# Design review: an antibody Fv against a Hymenobacter nucleotidyl transferase domain

The target was a polymerase nucleotidyl transferase domain-containing protein from Hymenobacter.

Target sequence: MITEEQIQAIVQRIVAGYQPDRIILFGSYAYGTPTEDSDLDLLVIKAGIGPERAERAIAVRRLLRGAGAPMDILVRTPTEVATAAAVRFTIEAQALNEGRILYAAA

Starting Fv, with VH and VL each numbered sequentially: VH: EVKLEESGGGLVQPGRSMKLSCVASGFTLSNKLINWVRQSPEKGLEWIAQINSYKHDYETYYSDSVKGRFTISRDDSKSSVYLQMKNLRSEDMGIYYCTWVTIRASNWGQGTSVTVSS VL: DVVMTQTPLSLPVSLGDQASISCRSSQSLLFDDDDLFLHWYLQKPGQSPKLLIHRASIRASGVPDRFSGSGSGTDFTLKISRVEAEDLGVYFCSQLLTLPITFGGGTKLELK

The two are predicted to dock like this:
């Protein structure tokens, strides 16, 4: 299972290499129910990025090579998050309502 | 351990009222969106009602089959969600579950049985 | 309301058989060209439904790899590669893209 110390290290790699606006932890690690097989679920929010979601996710995953944990990383703009959060059961809605903010730019 | 536990079901006559309770443990209820779903042999699984968290002003939604008769509510200080059922009909008979559902996860209680007997 | 149609309603099998269950939605469950808002559940006798598959194809934690899901925006399939005794029960699909949340009518997997 991934420790809080490992989570913070992952956050700092993303902050340093990608300069996001926010990082939100969701899923079982945010809710206190992780197992050995659980993914670390991260929503990375950054304005002004290109439209290809796969390319965004690849860019962030490259910063985390060797982090030693299974991860599910979603990279979204603030506008994309706002649109998706209006749909009740989206990952974005759940992350905003139930997630834990790991990073927010000043 | 994440747990949802329903109670308050039983036998009730048509036209009468009943209040169901759902107690959450092992997780924080206050920021969760909670549903009631019922199951009957005739209609299968049927979503009934939903209550949102404090972040959305506790907004509520109801299926057309119960709108005006049922009221969903919550008391986060007691980690509880309620379903007040008024003017019960035979078609309301079934097992009632409270649920916490997301696109990636689904947590259901064990259910409480409601029998409407004329 | 989004109508969920399951076939077959009953699926008699022998242990070790492959099983295949179909679910069709009246509207696309694809959101934003990304996620499919479809769950598969198994309900064993005397129990509440348990999540097997989310987002049409992703196994929930602890679900054996003999279960697999696939599908497109309106047509979905659950497969069990080798049925075991613990797999018997009623399978439901469900959509949660829009309210009301709606469920398929169920498929009873039972021994021949």
């Amino acid at each position: 299972m991934i420790t809080e110390e490992q989570i913070q290290a992952i956050v700092q790699r993303i902050v340093a290499g990608y300069q996001p606006d926010r990082i939100i932890l969701f899923g079982s690690y945010a809710y206190g129910t992780p197992t050995e097989d659980s993914d670390l679920d991260l929503l990375v929010i950054k304005a002004g990025i290109g439209p290809e979601r796969a390319e965004r996710a690849i860019a962030v995953r490259r910063l985390l090579r060797g982090a030693g944990a299974p991860m599910d990383i979603l990279v979204r703009t603030p506008t994309e998050v706002a649109t998706a959060a209006a749909v009740r059961f989206t990952i974005e809605a759940q992350a905003l309502n139930e997630g834990r903010i790991l990073y927010a730019a000043a | 351990e994440v747990k949802l536990e329903e109670s308050g079901g039983g036998l009730v006559q048509p036209g009468r009222s009943m209040k169901l309770s759902c107690v959450a443990s092992g997780f924080t209820l206050s920021n969760k969106l909670i549903n009631w779903v019922r199951q009957s042999p005739e209609k299968g699984l049927e979503w009934i009602a939903q209550i949102n968290s404090y972040k959305h002003d506790y907004e509520t939604y109801y299926s057309d089959s119960v709108k005006g008769r049922f009221t969903i509510s919550r008391d986060d200080s007691k980690s509880s969600v309620y379903l007040q059922m008024k003017n019960l009909r035979s078609e309301d008979m079934g097992i009632y579950y409270c649920t916490w559902v997301t696109i990636r996860a689904s947590n259901w209680g064990q259910g409480t049985s409601v029998t409407v007997s004329s | 309301d989004v109508v969920m149609t399951q076939t077959p309603l009953s699926l008699p099998v022998s242990l070790g058989d492959q099983a295949s269950i179909s679910c069709r939605s009246s509207q696309s469950l694809l959101f934003d060209d990304d996620d499919l808002f479809l769950h598969w559940y198994l309900q064993k006798p005397g129990q509440s439904p348990k999540l097997l598959i989310h987002r049409a194809s992703i196994r929930a934690s602890g679900v054996p790899d003999r279960f697999s899901g696939s599908g497109s925006g309106t047509d979905f399939t659950l497969k069990i590669s080798r049925v075991e005794a613990e797999d018997l029960g009623v399978y439901f699909c469900s959509q949660l893209l829009t309210l009301p949340i709606t469920f398929g009518g169920g498929t009873k997997l039972e021994l021949k």

Every structure and outcome described here was computed, with no laboratory measurement behind it.

## CDR-L1 and CDR-H3 along the target's Ala84 to Gln94 stretch

The first step made the substitution VL Phe31Ile in CDR-L1, where the phenylalanine lay against the target's Ala84, Val87 and Thr90. The predicted outcome for binding was a decline. The variant could not be placed on the target with confidence, so its contacts were unknown. Isoleucine is hydrophobic too, but it is smaller and branched near the backbone, and it probably could not cover the same surface as a flat ring.

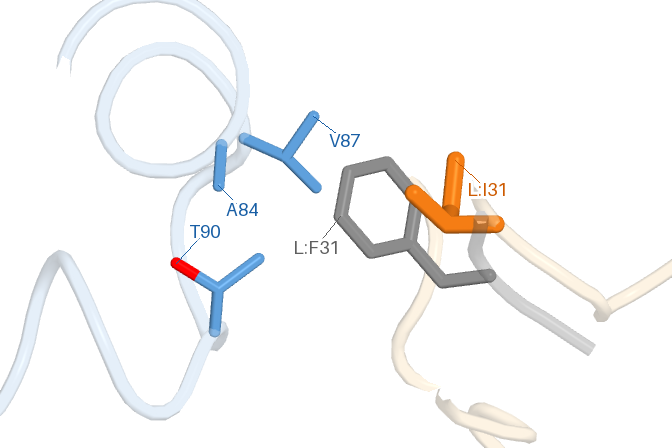
VL Phe31Ile beside target Ala84, Val87 and Thr90, with the old side chain in gray, the new one in orange and the target's residues in blue. The close-ups each come from a single predicted structure, whose polar contacts are dashed; the discussion ignores those that don't recur across predictions.

Next came VH Ile103Leu in CDR-H3, at a residue that rested on the target's Ile91. It left the predicted hold on the target tighter, and the variant became the parent sequence. Leucine still met Ile91, while VH Trp100 lost its packing against target Glu98, so the contacts alone did not explain the gain. Moving the branch one carbon away from the backbone may have let a side chain of the same size settle more comfortably.

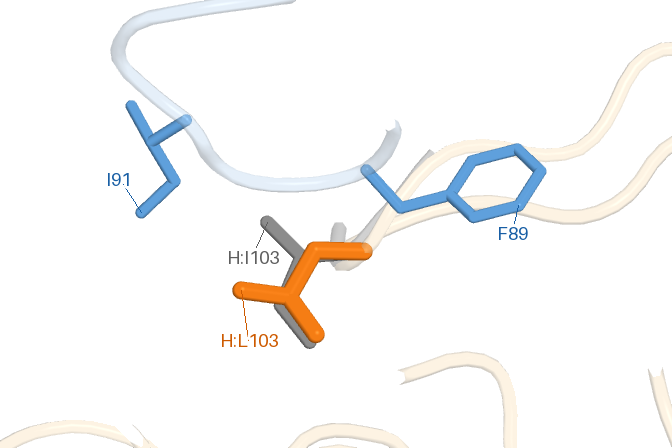
VH Ile103Leu with target Phe89 and Ile91.

VL Phe37His replaced a CDR-L1 ring that touched the target's Phe89 and Thr90. Of the parent sequence and this variant, neither was the better predicted binder, and phenylalanine stayed. Histidine kept the contact with Thr90 but not the one with Phe89. A smaller, more polar ring apparently sufficed, perhaps because several other binder residues also surrounded Phe89.

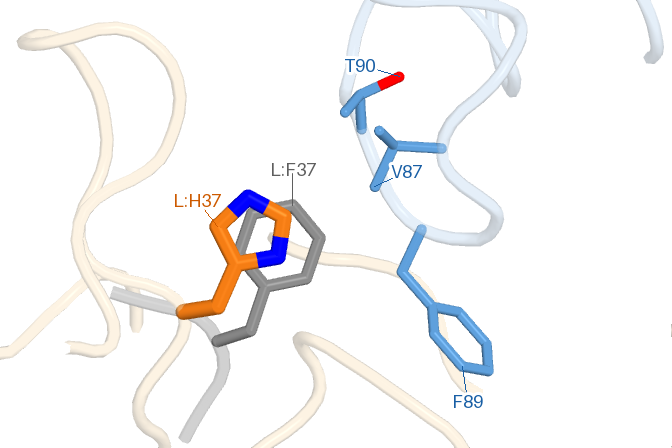
VL Phe37His with target Val87, Phe89 and Thr90.

VH Leu103Phe returned to the CDR-H3 leucine that sat on target Ile91. Placed in the parent sequence, it seemed strongly unfavorable to predicted binding and was dropped. The ring reached the target's Phe26 and Gln94 as well as Ile91, and the residue's backbone formed a hydrogen bond to Gln94. Touching more of the target had not made a better interface. The likely reading was that this site suited a medium aliphatic side chain, and that a rigid ring could be accommodated only at some cost to the surrounding fit.

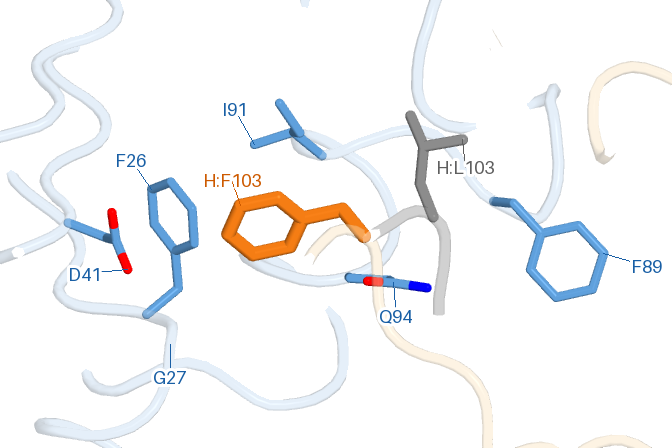
VH Leu103Phe among target Phe26, Gly27, Asp41, Phe89, Ile91 and Gln94.

## CDR-H1 and the VL loops

VH Asn35Arg altered a CDR-H1 residue that only grazed the target's Phe89. With it, the binder was expected to bind far less tightly, and asparagine was retained. No reliable bound arrangement emerged. Position 35 usually lies low in the combining site, near where VH meets VL, so a long, charged side chain may have crowded the space that received Phe89. The old residue's faint contact had not meant that there was room to spare.

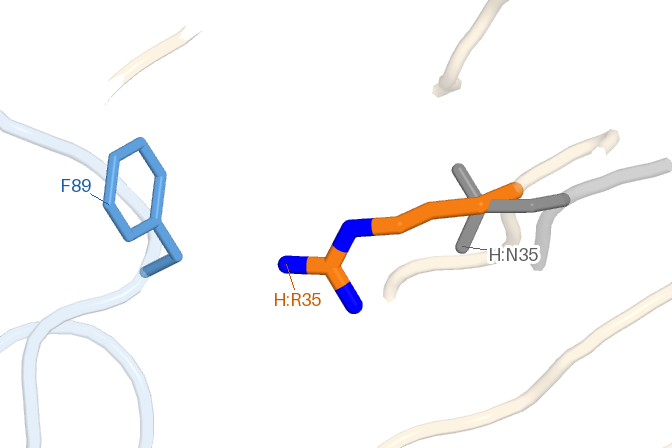
VH Asn35Arg near target Phe89.

The following step was VH Phe27Leu, also in CDR-H1, where the phenylalanine had no consistent contact with the target. The computed outcome was essentially no change, and the parent sequence stood. Leucine made no lasting contact either, although VH Asn31 picked up packing against target Glu98. Position 27 probably supported the loop more than the interface, a role either hydrophobic residue could fill.

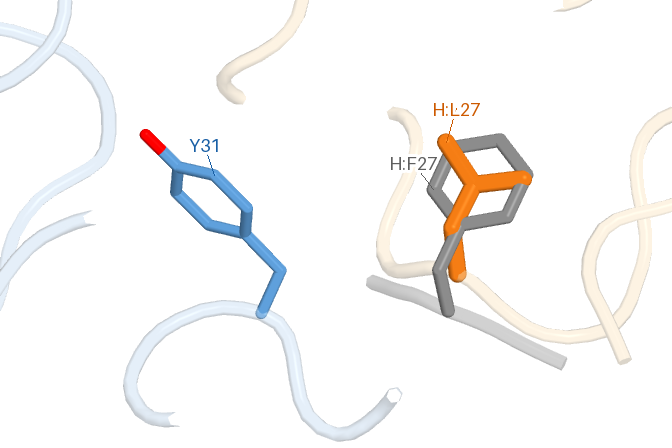
VH Phe27Leu with target Tyr31.

VL Leu96Met changed a CDR-L3 residue that leaned on the target's Phe89. It left the modelled hold about as it was and was not adopted. Methionine also lay against Phe89. Elsewhere, VH Asn31 gained packing on target Glu98 while VH Trp100 lost its hydrogen bond to that residue. A flexible nonpolar side chain of similar volume appeared to do leucine's job without adding to it.

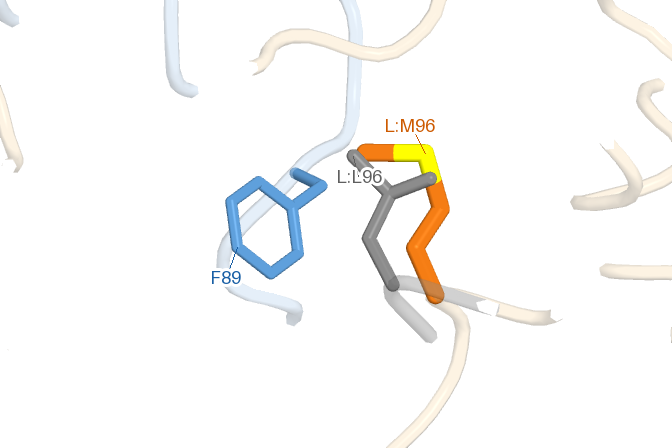
VL Leu96Met against target Phe89.

VL Phe31Thr revisited the ring that spanned the target's Ala84, Val87 and Thr90. Of the two sequences, the parent was the better predicted binder by a wide margin and was kept. As with isoleucine, the bound position was too uncertain to read contacts from. Threonine is smaller still and carries a hydroxyl, so the steeper fall was consistent with a patch that needed broad nonpolar cover.

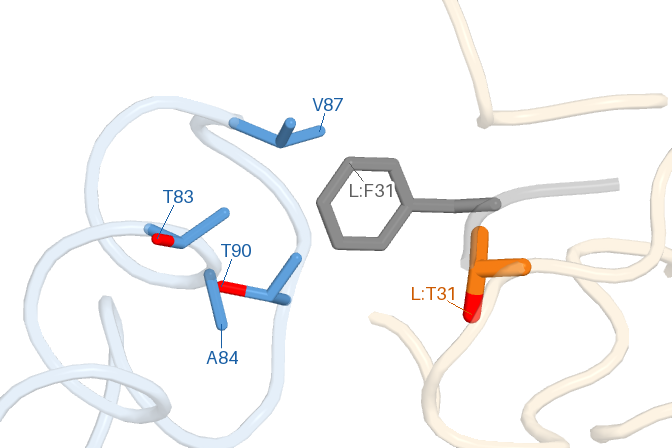
VL Phe31Thr with target Thr83, Ala84, Val87 and Thr90.

## From the Arg53 and Arg76 patch across to Asn97

VL Asp34Glu lengthened a CDR-L1 residue that formed salt bridges with the target's Arg53 and Arg76. In the prediction it seemed favorable to binding, and it joined VH Ile103Leu in the parent sequence. Glutamate paired with the same arginines. Since the charge and the partners were unchanged, the extra methylene probably let the carboxylate reach them at a better angle or with less strain on the loop.

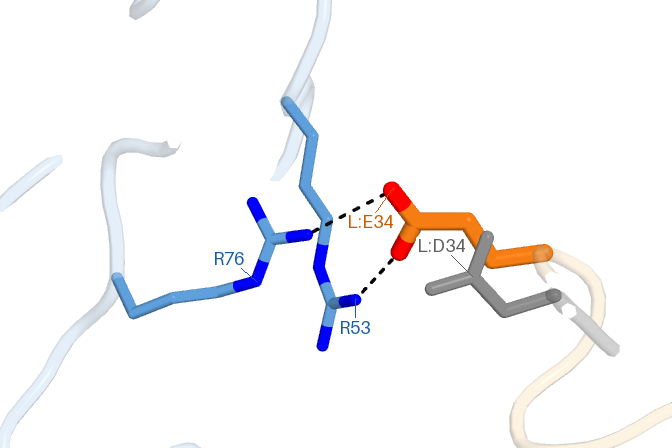
VL Asp34Glu with target Arg53 and Arg76.

The next step combined VL Phe31Ala + VL Leu96Tyr, replacing the ring on target Ala84, Val87 and Thr90 and the leucine on target Phe89. With this pair, the binder was expected to bind much less tightly, and neither substitution was carried forward. The complex could not be modelled with confidence. Stripping position 31 to a methyl group fitted the earlier losses there, but tyrosine might also have crowded Phe89, and their effects could not be separated.

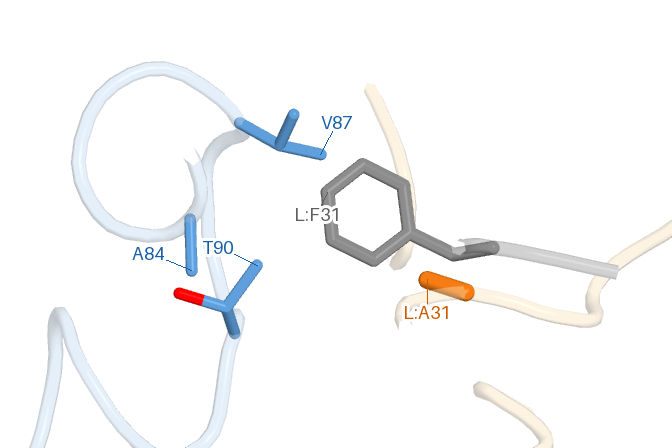
VL Phe31Ala with target Ala84, Val87 and Thr90.

In CDR-H2, VH His56Lys replaced a histidine that was hydrogen bonded to the target's Asn97. The predicted result was a decline in binding, so histidine remained. Lysine found no stable partner on the target. Although it can donate hydrogen bonds, its long, mobile chain probably failed to hold a donor where the compact imidazole ring had placed one.

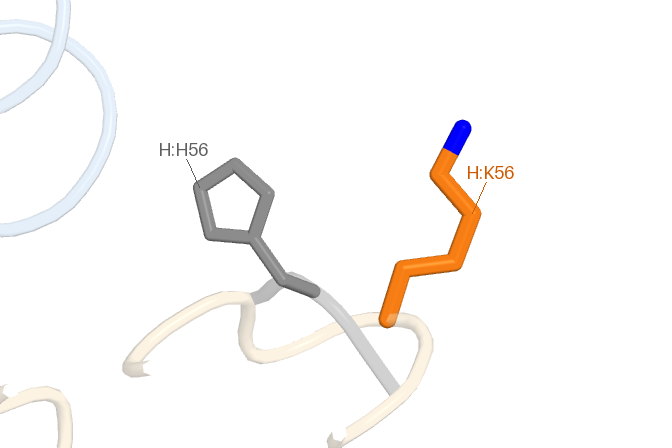
VH His56Lys, with the old binder laid onto the new pose and no target residue close enough to be drawn.

VH Leu33Met altered a CDR-H1 residue that nestled against the target's Arg88 and Phe89. It left the computed hold much as it was, and the parent sequence kept leucine at this step. Methionine touched the same residues. As at VL position 96, these two nonpolar side chains seemed interchangeable beside Phe89.

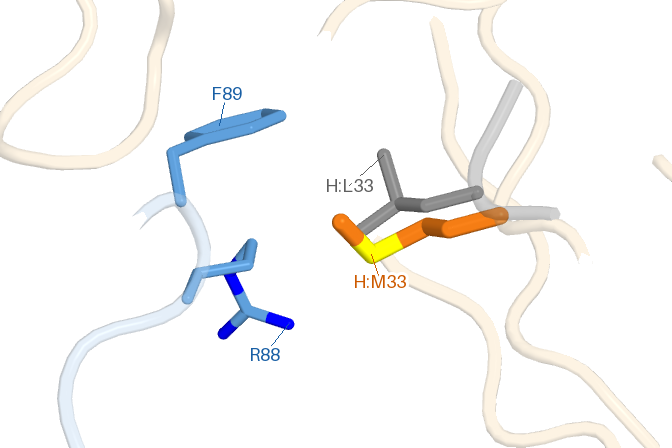
VH Leu33Met against target Arg88 and Phe89.

VL Glu34Arg + VL Leu97Val changed the glutamate paired with target Arg53 and Arg76, together with a CDR-L3 leucine that just brushed target Val87. Between the parent sequence and this variant, the prediction favored the parent, which was retained. Arg34 now sat close to the like charges of Arg53 and Arg76, though it found a salt bridge with target Glu92. Val97 remained marginal to the interface, and VH Asn31 gained a hydrogen bond to the backbone of target Glu98. Charge repulsion was the likeliest cause of the decline, but neither substitution was tested alone.

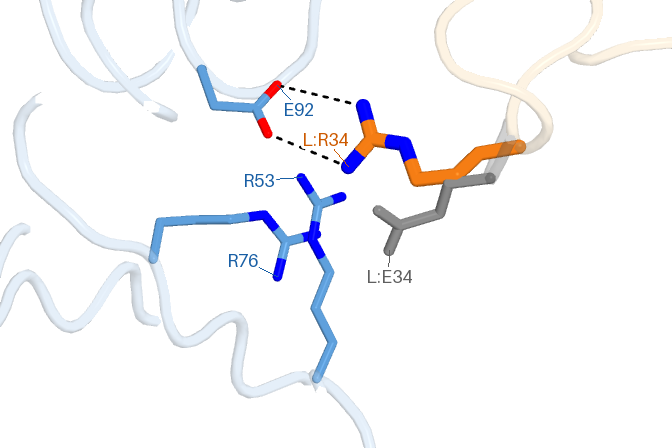
VL Glu34Arg with target Arg53, Arg76 and Glu92.

## CDR-H2 and the residues around Arg88 and Phe89

VH Leu33Met + VH Gln50Ile paired the earlier substitution beside target Arg88 and Phe89 with replacement of a CDR-H2 glutamine that was hydrogen bonded to Arg88. Together they seemed favorable to predicted binding, and both entered the parent sequence. Met33 kept its packing on Arg88 and Phe89, while Ile50 gave up the hydrogen bond and made only light contact with those residues. Because Leu33Met alone had made no clear difference in the same background, the gain pointed to Gln50Ile, either by itself or in concert with methionine. A nonpolar lining near Phe89 may have been worth more than a hydrogen bond that had to compete with water.

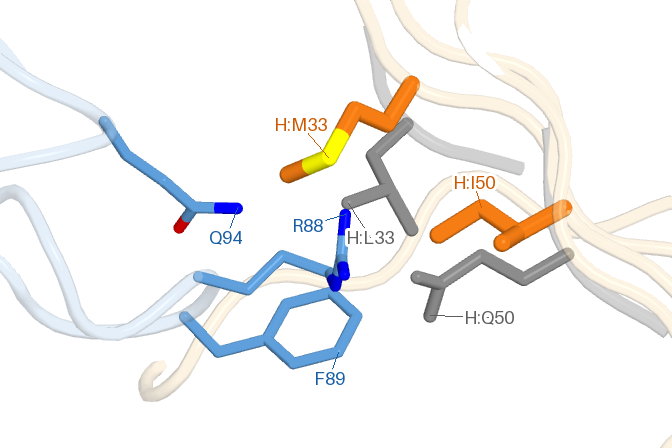
VH Leu33Met + VH Gln50Ile with target Arg88, Phe89 and Gln94.

VH Asp57Asn removed a negative charge from a CDR-H2 position with no persistent target contact. With it, the binder was expected to bind about as tightly, and aspartate stayed. Asparagine did not engage the target either, which suggested that this charge lay too far from the interface to matter much.

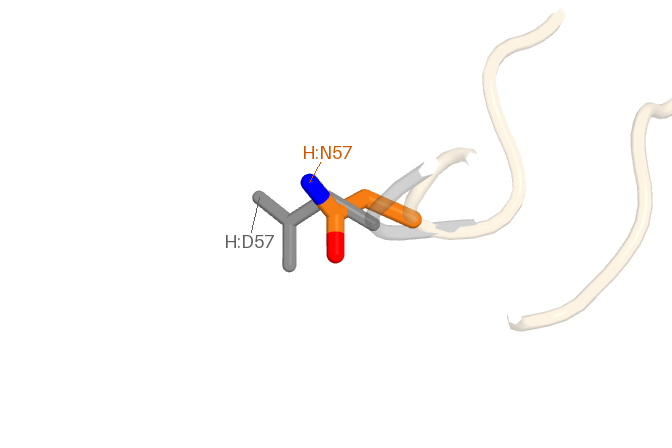
VH Asp57Asn, with no target residue near enough to be drawn.

VH Val101Met + VL Phe37Leu changed two neighbors of the target's Phe89. The CDR-H3 valine also formed a backbone hydrogen bond to target Gln94, and the VL ring also touched target Thr90. The computed outcome was a large decline, and the pair was discarded. Met101 still met Phe89 but lost the bond to Gln94, while Leu37 only skimmed target Val87 and Phe89. The rest of the interface shifted as well: VH Tyr61 and VH Trp100 gained hydrogen bonds to target Arg88 and Glu98 respectively, VH Leu103 reached Thr90, and Trp100 came away from target Tyr31. A longer side chain on one side of Phe89 and a missing ring on the other may have disturbed the seating, but neither could be blamed individually.

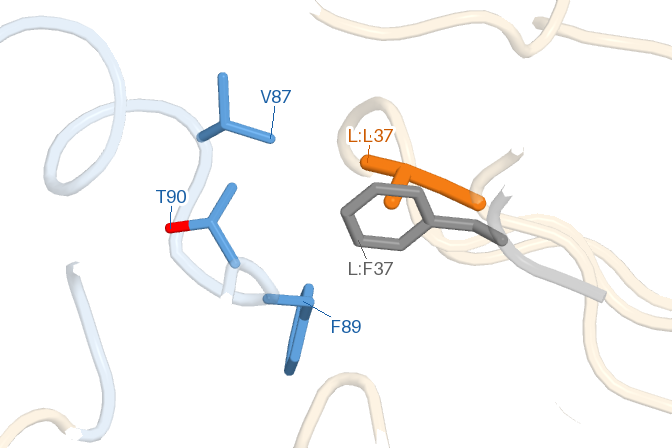
VL Phe37Leu with target Val87, Phe89 and Thr90.

VH Val101Glu changed only the valine that touched target Phe89 and bonded through its backbone to target Gln94. It left the predicted hold looser and was not kept. Glutamate preserved both interactions, so lost contacts did not account for the result. Placing a carboxylate against an aromatic ring, with no compensating salt bridge, probably carried a desolvation cost that valine avoided.

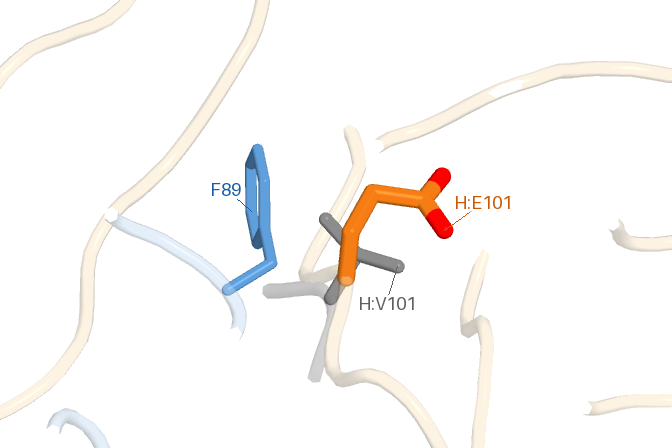
VH Val101Glu beside target Phe89.

## The resulting interface

The best design carried VH Leu33Met + VH Gln50Ile + VH Ile103Leu + VL Asp34Glu. It was predicted to bind far better than the starting Fv, although confidence in its modelled interface was only moderate.

Final sequence: VH: EVKLEESGGGLVQPGRSMKLSCVASGFTLSNKMINWVRQSPEKGLEWIAIINSYKHDYETYYSDSVKGRFTISRDDSKSSVYLQMKNLRSEDMGIYYCTWVTLRASNWGQGTSVTVSS VL: DVVMTQTPLSLPVSLGDQASISCRSSQSLLFDDEDLFLHWYLQKPGQSPKLLIHRASIRASGVPDRFSGSGSGTDFTLKISRVEAEDLGVYFCSQLLTLPITFGGGTKLELK

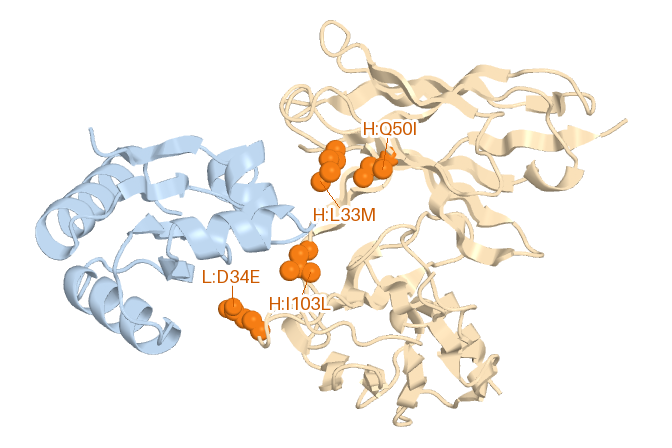
The whole final complex, with the target in pale blue, the binder in pale orange and the side chains that differ from the start as orange spheres.

The predictions favored a largely nonpolar enclosure for the target's Arg88 and Phe89. VH Met33, VH Val101, VL Phe37, VL Leu96 and VL Ile101 surrounded Phe89, while VH Met33, VH Tyr61 and VL Leu99 lay along Arg88, with VH Ile50 at the margin. Leucine and methionine both served at VH 33 and VL 96, and histidine was tolerated at VL 37. On either side of this center, the predictions preferred phenylalanine at VL 31, over target Ala84, Val87 and Thr90, and leucine at VH 103, on target Ile91.

Among the polar contacts, they favored an acid at VL 34, glutamate more than aspartate, facing target Arg53 and Arg76, and histidine over lysine at VH 56 for target Asn97. The salt bridges from VL Asp32 to Arg53 and from VH Arg104 to target Asp41 and Asp72 were present in both the starting and final models, as were the bonds from VH Lys55 to the backbone of target Leu96 and Asn97. Those residues were never varied, so their importance remained untested.

The predictions argued against smaller side chains at VL 31, phenylalanine at VH 103, charged residues near Phe89 at VH 35 or VH 101, and probably a positive charge at VL 34. Overall, they favored well-fitted nonpolar side chains around the target's Phe89 loop and complementary charge at its arginine patch.